# Mutating a nanobody against an AraC/XylS-type helix-turn-helix domain

A lone tyrosine supplied the only aromatic ring in the binding site on this target, the HTH araC/xylS-type domain-containing protein of Marinithermofilum abyssi. All structures and binding outcomes described here were predicted by computation, and none was measured.

Target sequence: MFKKTTGVSPKRYLNQIRIEQAKRLLLKGDKNNTEICLMVGFNDPSHYYSVFRNMTGFSPLAFKHRHS

Starting nanobody (VHH): QVQLQESGGGLVQAGGSLRLSCAASAAVSSFNDTGWYRQAPGKERAAAAAAFSSGSTYAADSVKGRFTISRDNAKNTVYLQMNSLKPEDTAVYYCAAFKDGDDLKAYWGQGTQVTVSS

Folding the sequences together gives this model.
Amino acid sequence: MFKKTTGVSPKRYLNQIRIEQAKRLLLKGDKNNTEICLMVGFNDPSHYYSVFRNMTGFSPLAFKHRHS
Amino acid sequence: QVQLQESGGGLVQAGGSLRLSCAASAAVSSFNDTGWYRQAPGKERAAAAAAFSSGSTYAADSVKGRFTISRDNAKNTVYLQMNSLKPEDTAVYYCAAFKDGDDLKAYWGQGTQVTVSS
């Protein structure tokens, strides 16, 4: 039901929200990426790194460099 | 290469305390994140507490007020003081350090078992 309404599963939708928050914090520039990981709700920096890369096509640091 | 060695785990009664130590072979100040991650039976490994190079700290909601992370840069050691322990704190506790860059560099200890009996 949720997926039909949004086009994604609840878990994937939550991760999209978290990654959008992470992008904003990265571009603000005053916190390191592993701190941002925990701030936006990921349990593990390695998982966060993987999800970020899967959704944006870049590592968090590469994303920051390309957009700042 | 960076090596992390945990100590201080063991069996403790509910309500008790333990202090975990993690000795690092490199300066702990060189990492973006040094901290403690735990994996309970049947669950994914998750951060319990972490200290960041910024000076800020993190603690999971389930351990806030009970666990305190600290670090001694002169001794290259990270500590986790665990108070008011509960059976649900039973897990393997891993010391971890992360260095962010184009690739994430992750360093993990071998883990130390903490068992909290009721």

Residues were numbered sequentially along each chain, without an antibody numbering scheme. A script chose the mutations and applied them to the template, meaning the best design up to that point.

## 1. Positions 52 and 58

Given F to Y at position 52 and Y to W at position 58, the design was expected to fall far short of the template in binding the target. Both positions lay in the binder's CDR2 loop, where F52 had rested against target E35 and L38, and Y58 against L38. The variant could not be placed reliably. An added hydroxyl or a larger ring may have crowded this helical surface, but the two effects could not be separated.

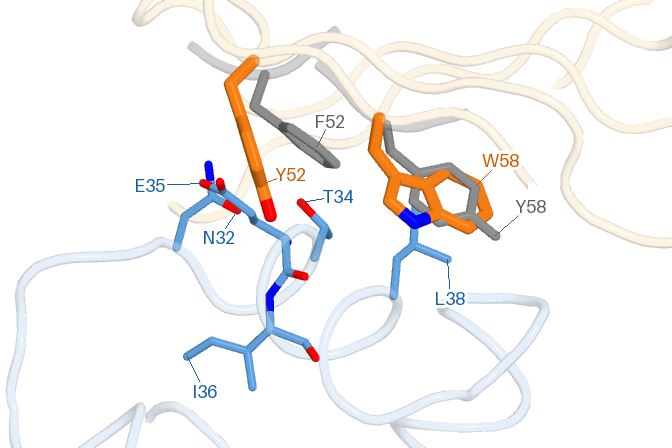
F to Y at position 52 and Y to W at position 58, overlaid on the earlier pose near target E35 and L38, with old side chains gray, new ones orange and target residues blue. Each close-up shows one of several predicted models, with close polar atoms joined by dashes; the discussion ignores those that don't recur across predictions.

## 2. Positions 101 and 104

Once G to I at position 101 and L to S at position 104 were introduced into CDR3, the predicted interaction weakened. Binder L104 had lain against target P45 and Y49, whereas serine kept only Y49. Isoleucine, like the glycine before it, merely grazed the target. Binder D100 and D102 lost hydrogen bonds to target N33 and S59, although new contacts formed elsewhere. Reduced nonpolar cover and a stiffer loop were both plausible causes.

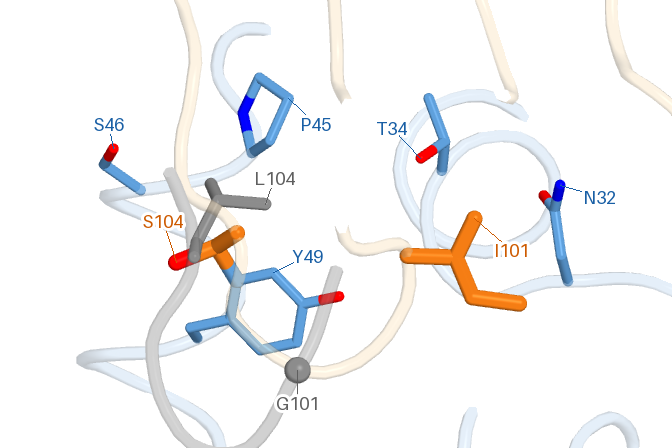
G to I at position 101 and L to S at position 104 near target P45 and Y49, with the old binder overlaid on the new pose.

## 3. Position 102

D to Q at position 102 appeared to have essentially no effect on predicted binding. In CDR3, the backbone of binder D102 had hydrogen-bonded to target S59, while glutamine only brushed Y49 and S59. Neither that bond nor the negative charge seemed essential, and the template was retained.

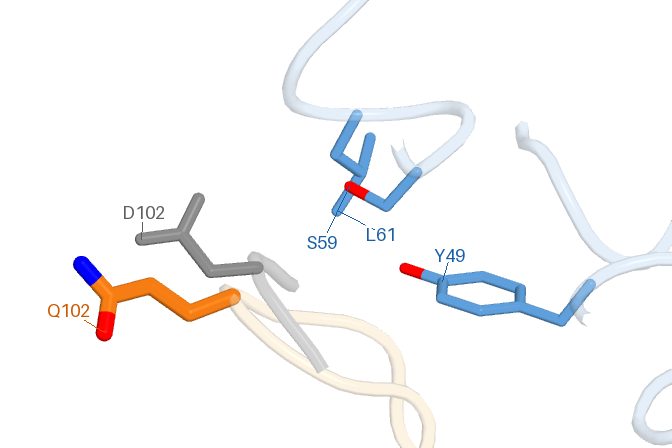
D to Q at position 102, beside target Y49, S59 and L61.

## 4. Position 33

Under D to T at position 33, predicted binding was better, and this design became the template. The CDR1 aspartate had simply pressed against target T34, but threonine formed a hydrogen bond with it. A neutral hydroxyl can both donate and accept, and it costs less to bury than a carboxylate, which may explain the gain. The bond to the target's N43 backbone also passed from binder A47 to Y37, and binder D100 lost a bond to target N33.

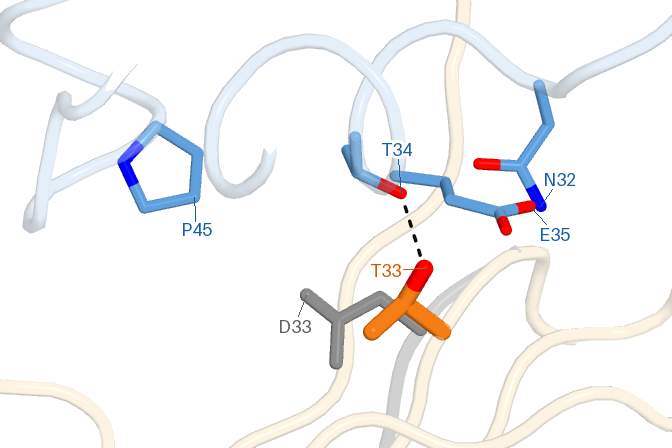
D to T at position 33, beside target N32, T34 and E35.

## 5. Positions 56 and 100

Against the target, the design with S to Y at position 56 and D to Y at position 100 performed far worse than the template in the prediction. Binder S56 in CDR2 had hydrogen-bonded to target E35. Binder D100 in CDR3 had bonded to the target's N33 backbone and touched N33 and L61. No dependable pose emerged. Bulky rings probably fitted poorly where compact polar groups had been, though either mutation could have been responsible.

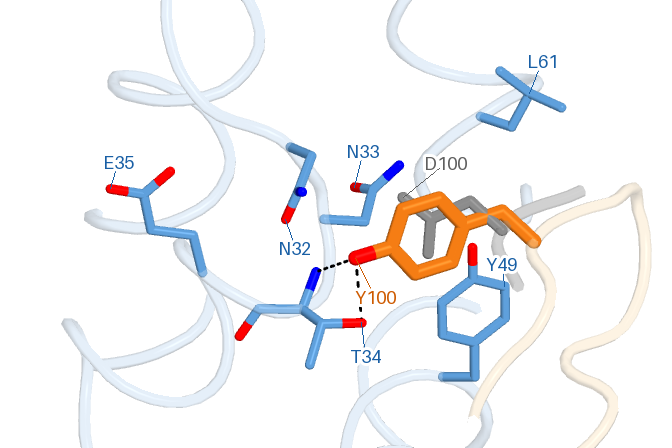
D to Y at position 100, near target N33, Y49 and L61.

## 6. Position 58

Carrying Y to F at position 58, the binder was predicted to attach about as firmly as the template, which was kept. Both CDR2 rings leaned on target L38, suggesting that the ring made the useful contact and the hydroxyl was dispensable. Elsewhere, binder D100 gained a hydrogen bond to target Y49, and binder A47 drew away from L38.

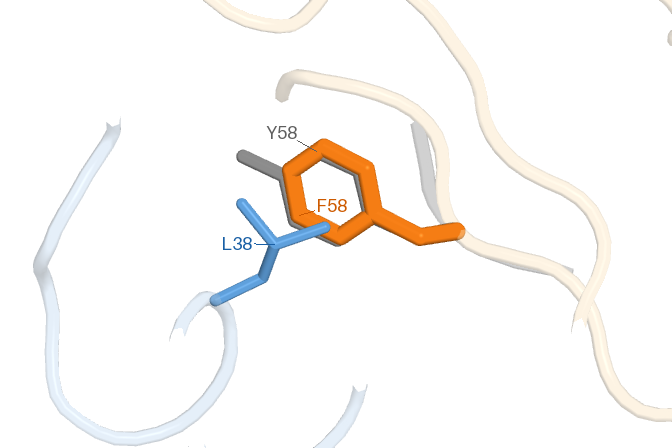
Y to F at position 58, beside target L38.

## 7. Positions 33 and 98

Given T to H at position 33 and F to V at position 98, the design was expected to bind less well than the template. Histidine touched target T34 without reproducing threonine's hydrogen bond. In CDR3, binder F98 had spanned target T34 and P45, but the shorter valine reached only P45. Bonds from binder Y37 and D100 to the target backbone also disappeared. Each mutation removed a contact, so neither could be singled out.

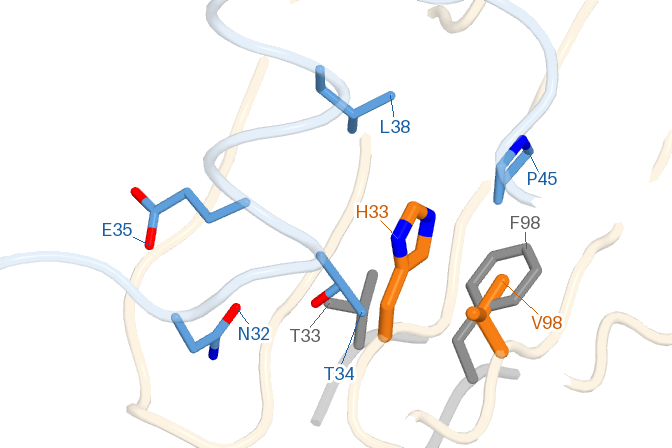
T to H at position 33 and F to V at position 98, near target T34 and P45.

## 8. Position 104

Once L to W at position 104 was introduced, the modelled interaction weakened. The CDR3 leucine had fitted against target P45, S46 and Y49, whereas tryptophan met only P45. Binder Y37, S53 and G101 lost their hydrogen bonds to target N43, N32 and Y49, respectively. The broad, rigid indole seemed to unsettle the interface well beyond its own position.

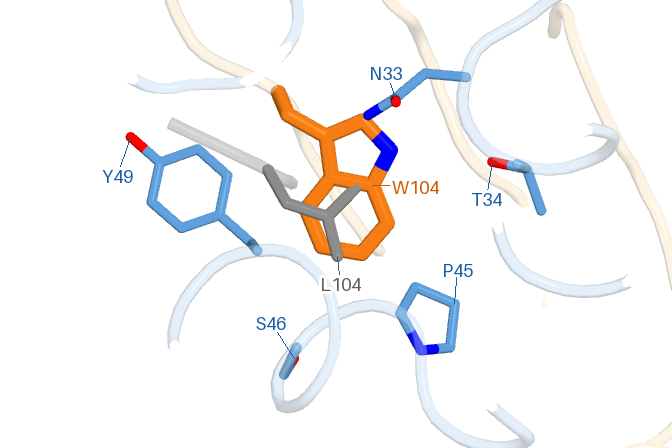
L to W at position 104, beside target P45, S46 and Y49.

## 9. Position 52

F to A at position 52 appeared to impair predicted binding. Alanine still touched target E35 but could not reach L38, which also lost contact with binder A47. Binder Y58 made new contacts with target E35 and M39, including a hydrogen bond to E35. These apparently did not make up for leaving the nonpolar leucine less covered.

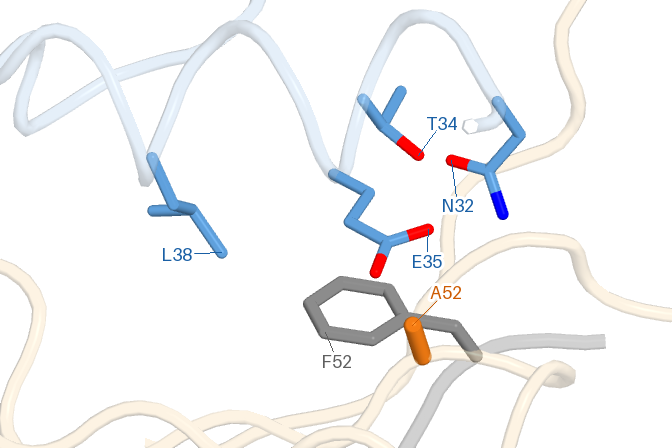
F to A at position 52, beside target E35 and L38.

## 10. Position 52

Under F to N at position 52, predicted binding was far worse. The phenyl ring had covered target E35 and L38, and with asparagine the binder found no credible placement. An amide needs hydrogen-bond partners that a leucine side chain cannot supply, which may be why it fared even worse than alanine.

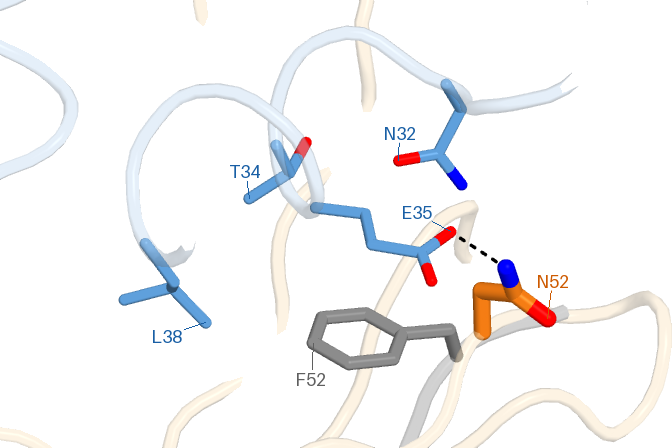
F to N at position 52, near target T34, E35 and L38.

## 11. Positions 52 and 100

Against the target, the design with F to L at position 52 and D to S at position 100 was predicted to perform far worse than the template. Its pose was too uncertain to show contacts. Leucine preserved nonpolar character but lacked the flat ring that had lain on target E35 and L38. Serine lacked the charge and reach of the aspartate beside target N33 and L61. Either change, or both, could have mattered.

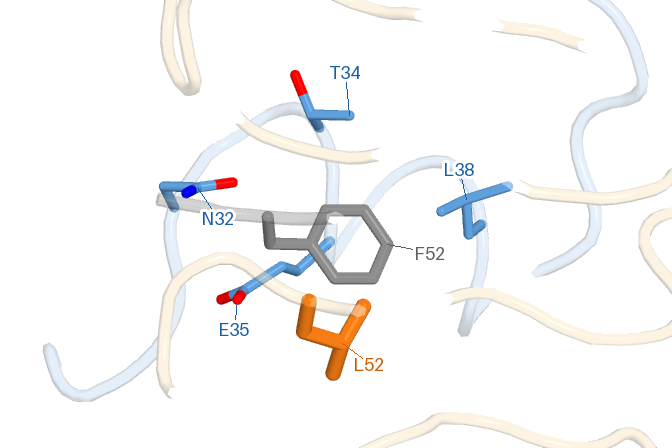
F to L at position 52, near target E35 and L38.

## 12. Positions 53 and 102

Carrying S to V at position 53 and D to W at position 102, the binder was expected to attach less firmly. In CDR2, valine could not replace serine's hydrogen bond to target N32, and the binder's own N32 lost its backbone bond to that residue. Tryptophan settled against target L26, N33 and L61, giving up the backbone bond that binder D102 had made to R53. The added nonpolar contact apparently did not offset the polar losses.

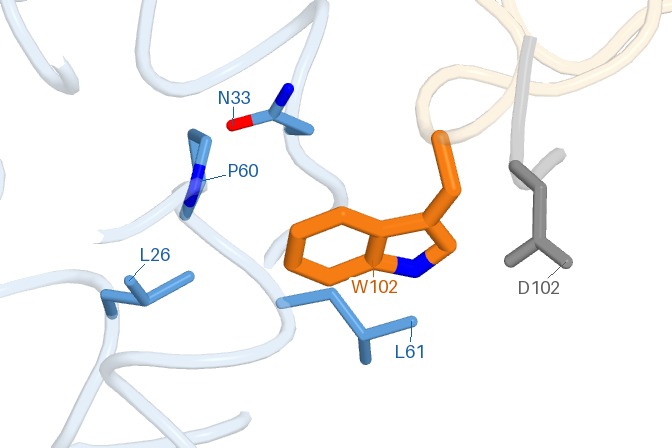
D to W at position 102 near target L26, N33 and L61, with the old binder overlaid on the new pose.

## 13. Positions 32 and 33

Given N to D at position 32 and T to S at position 33, the design was expected to surpass the template, and it took over that role. These CDR1 positions kept their hydrogen bonds, from the backbone of 32 to target N32 and from the hydroxyl of 33 to target T34.

The differences lay nearby. Binder A47 regained its backbone bond to target N43 as Y37 lost its own, Y37 met target D44, and F52 replaced F98 against target T34. Binder D100 lost its bond to the target's N33 backbone. A small reseating may have helped, but the contacts did not clearly explain the gain or assign it to either mutation.

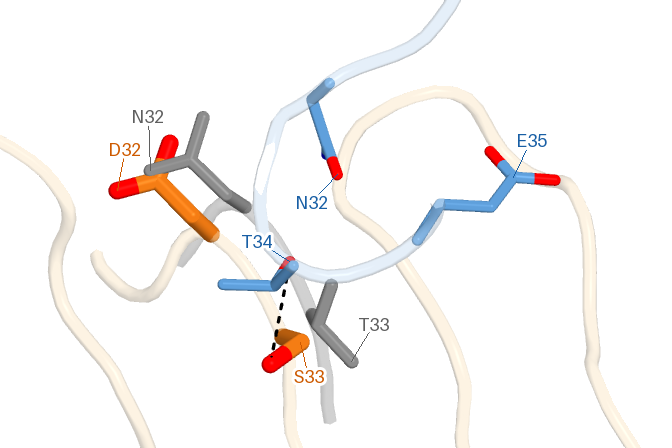
N to D at position 32 and T to S at position 33, beside target N32, T34 and E35.

## 14. Position 102

Once D to N at position 102 was introduced, the predicted interaction persisted almost unaltered, and the template stayed. Asparagine kept the backbone hydrogen bond to target R53 and added one to S59. As with glutamine, removing the charge made little difference, consistent with a position that bonded through its main chain.

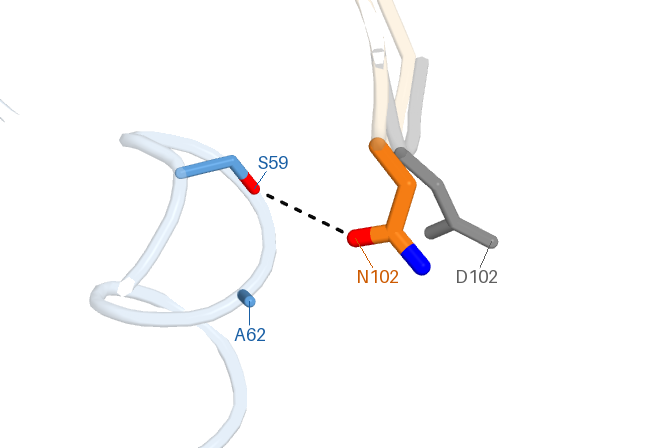
D to N at position 102, near target S59 and A62.

## 15. Position 100

D to E at position 100 appeared to improve predicted binding, and the design became the template. Aspartate had touched target N33 and hydrogen-bonded to it and to Y49. Glutamate gave up the Y49 bond, but it bonded to both the side chain and the backbone of N33 and also lay against target N32. The extra methylene probably let the carboxylate reach a better position among these donors.

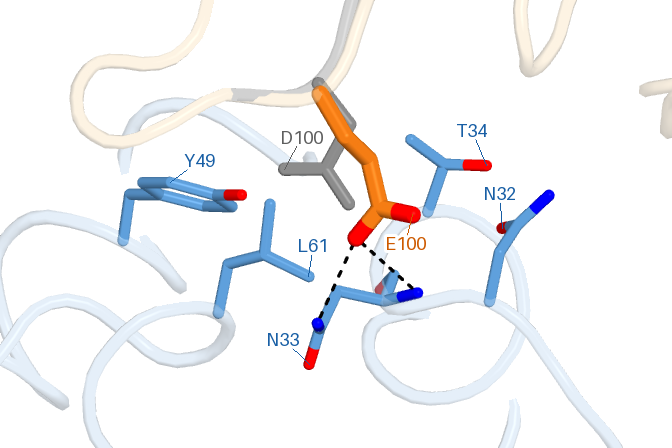
D to E at position 100, beside target N32, N33 and Y49.

## 16. Position 28

Under V to I at position 28, predicted binding was essentially unaffected, so the mutation was not kept. Neither side chain at this CDR1 position made lasting contact with the target, leaving the extra carbon with little to contribute.

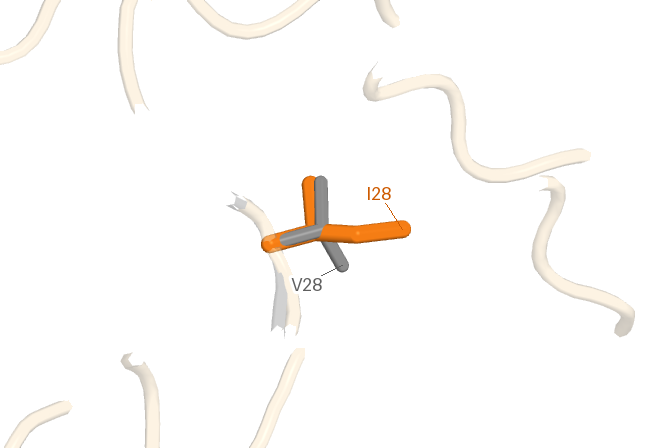
V to I at position 28, with no target residue near enough to be drawn.

## 17. Position 104

Against the target, the design with L to W at position 104 performed far worse in the prediction than the current template. Tryptophan touched target P45 and Y49, as leucine had, but exchanged S46 for T34. Binder D32 and S33 lost their hydrogen bonds to target N32 and T34, and binder Y37 left target D44. As in design 8, the larger side chain seemed to displace contacts elsewhere.

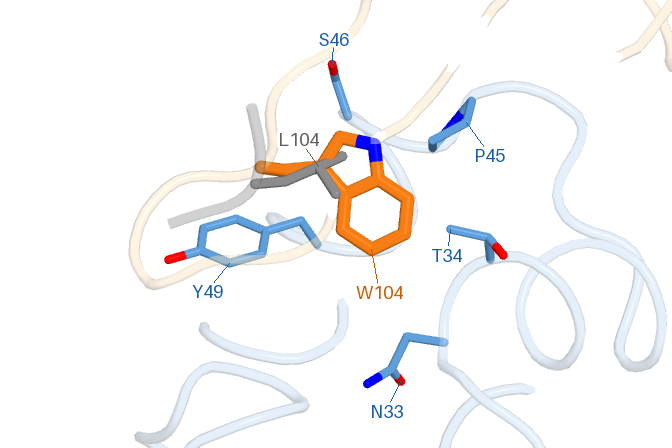
L to W at position 104, among target T34, P45, S46 and Y49.

## What the predictions favored

Design 15 was the best overall, carrying N to D at position 32, D to S at position 33 (by way of T) and D to E at position 100. It was predicted to bind far better than the starting nanobody, with moderate confidence in the modelled interface.

Final sequence: QVQLQESGGGLVQAGGSLRLSCAASAAVSSFDSTGWYRQAPGKERAAAAAAFSSGSTYAADSVKGRFTISRDNAKNTVYLQMNSLKPEDTAVYYCAAFKEGDDLKAYWGQGTQVTVSS

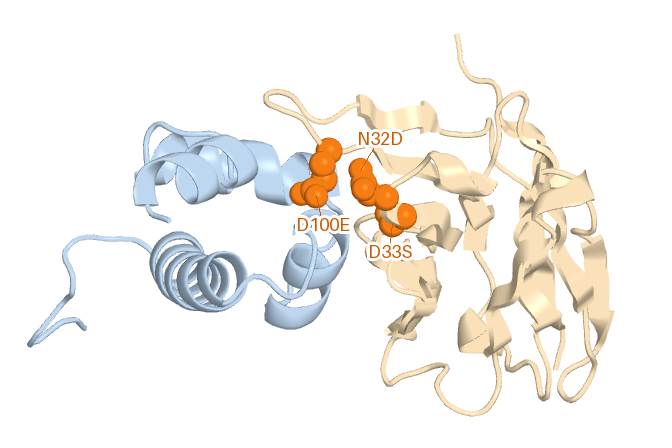
The final complex, with the target pale blue, the binder pale orange and the side chains that differ from the start as orange spheres.

The predictions favored closely fitted nonpolar side chains over target L38, P45 and Y49. Phenylalanine outperformed alanine and asparagine at binder position 52, either F or Y served at 58, and leucine suited 104. Binder F98 and the framework residues Y37 and A47 completed this surface.

Along the target's polar stretch from N32 to E35, the favored groups were a small hydroxyl at binder position 33 and a glutamate at 100. The serines at 53 and 56 also hydrogen-bonded there, although they were changed only alongside other mutations. Position 102 tolerated D, N or Q, and its neighbor D103 formed an untested salt bridge with target R53.

The changes to avoid were removing the ring at binder position 52 and placing tryptophan at 104. More tentatively, the paired mutations argued against bulkier side chains at 33, 53, 56 or 101, and against a ring at 100.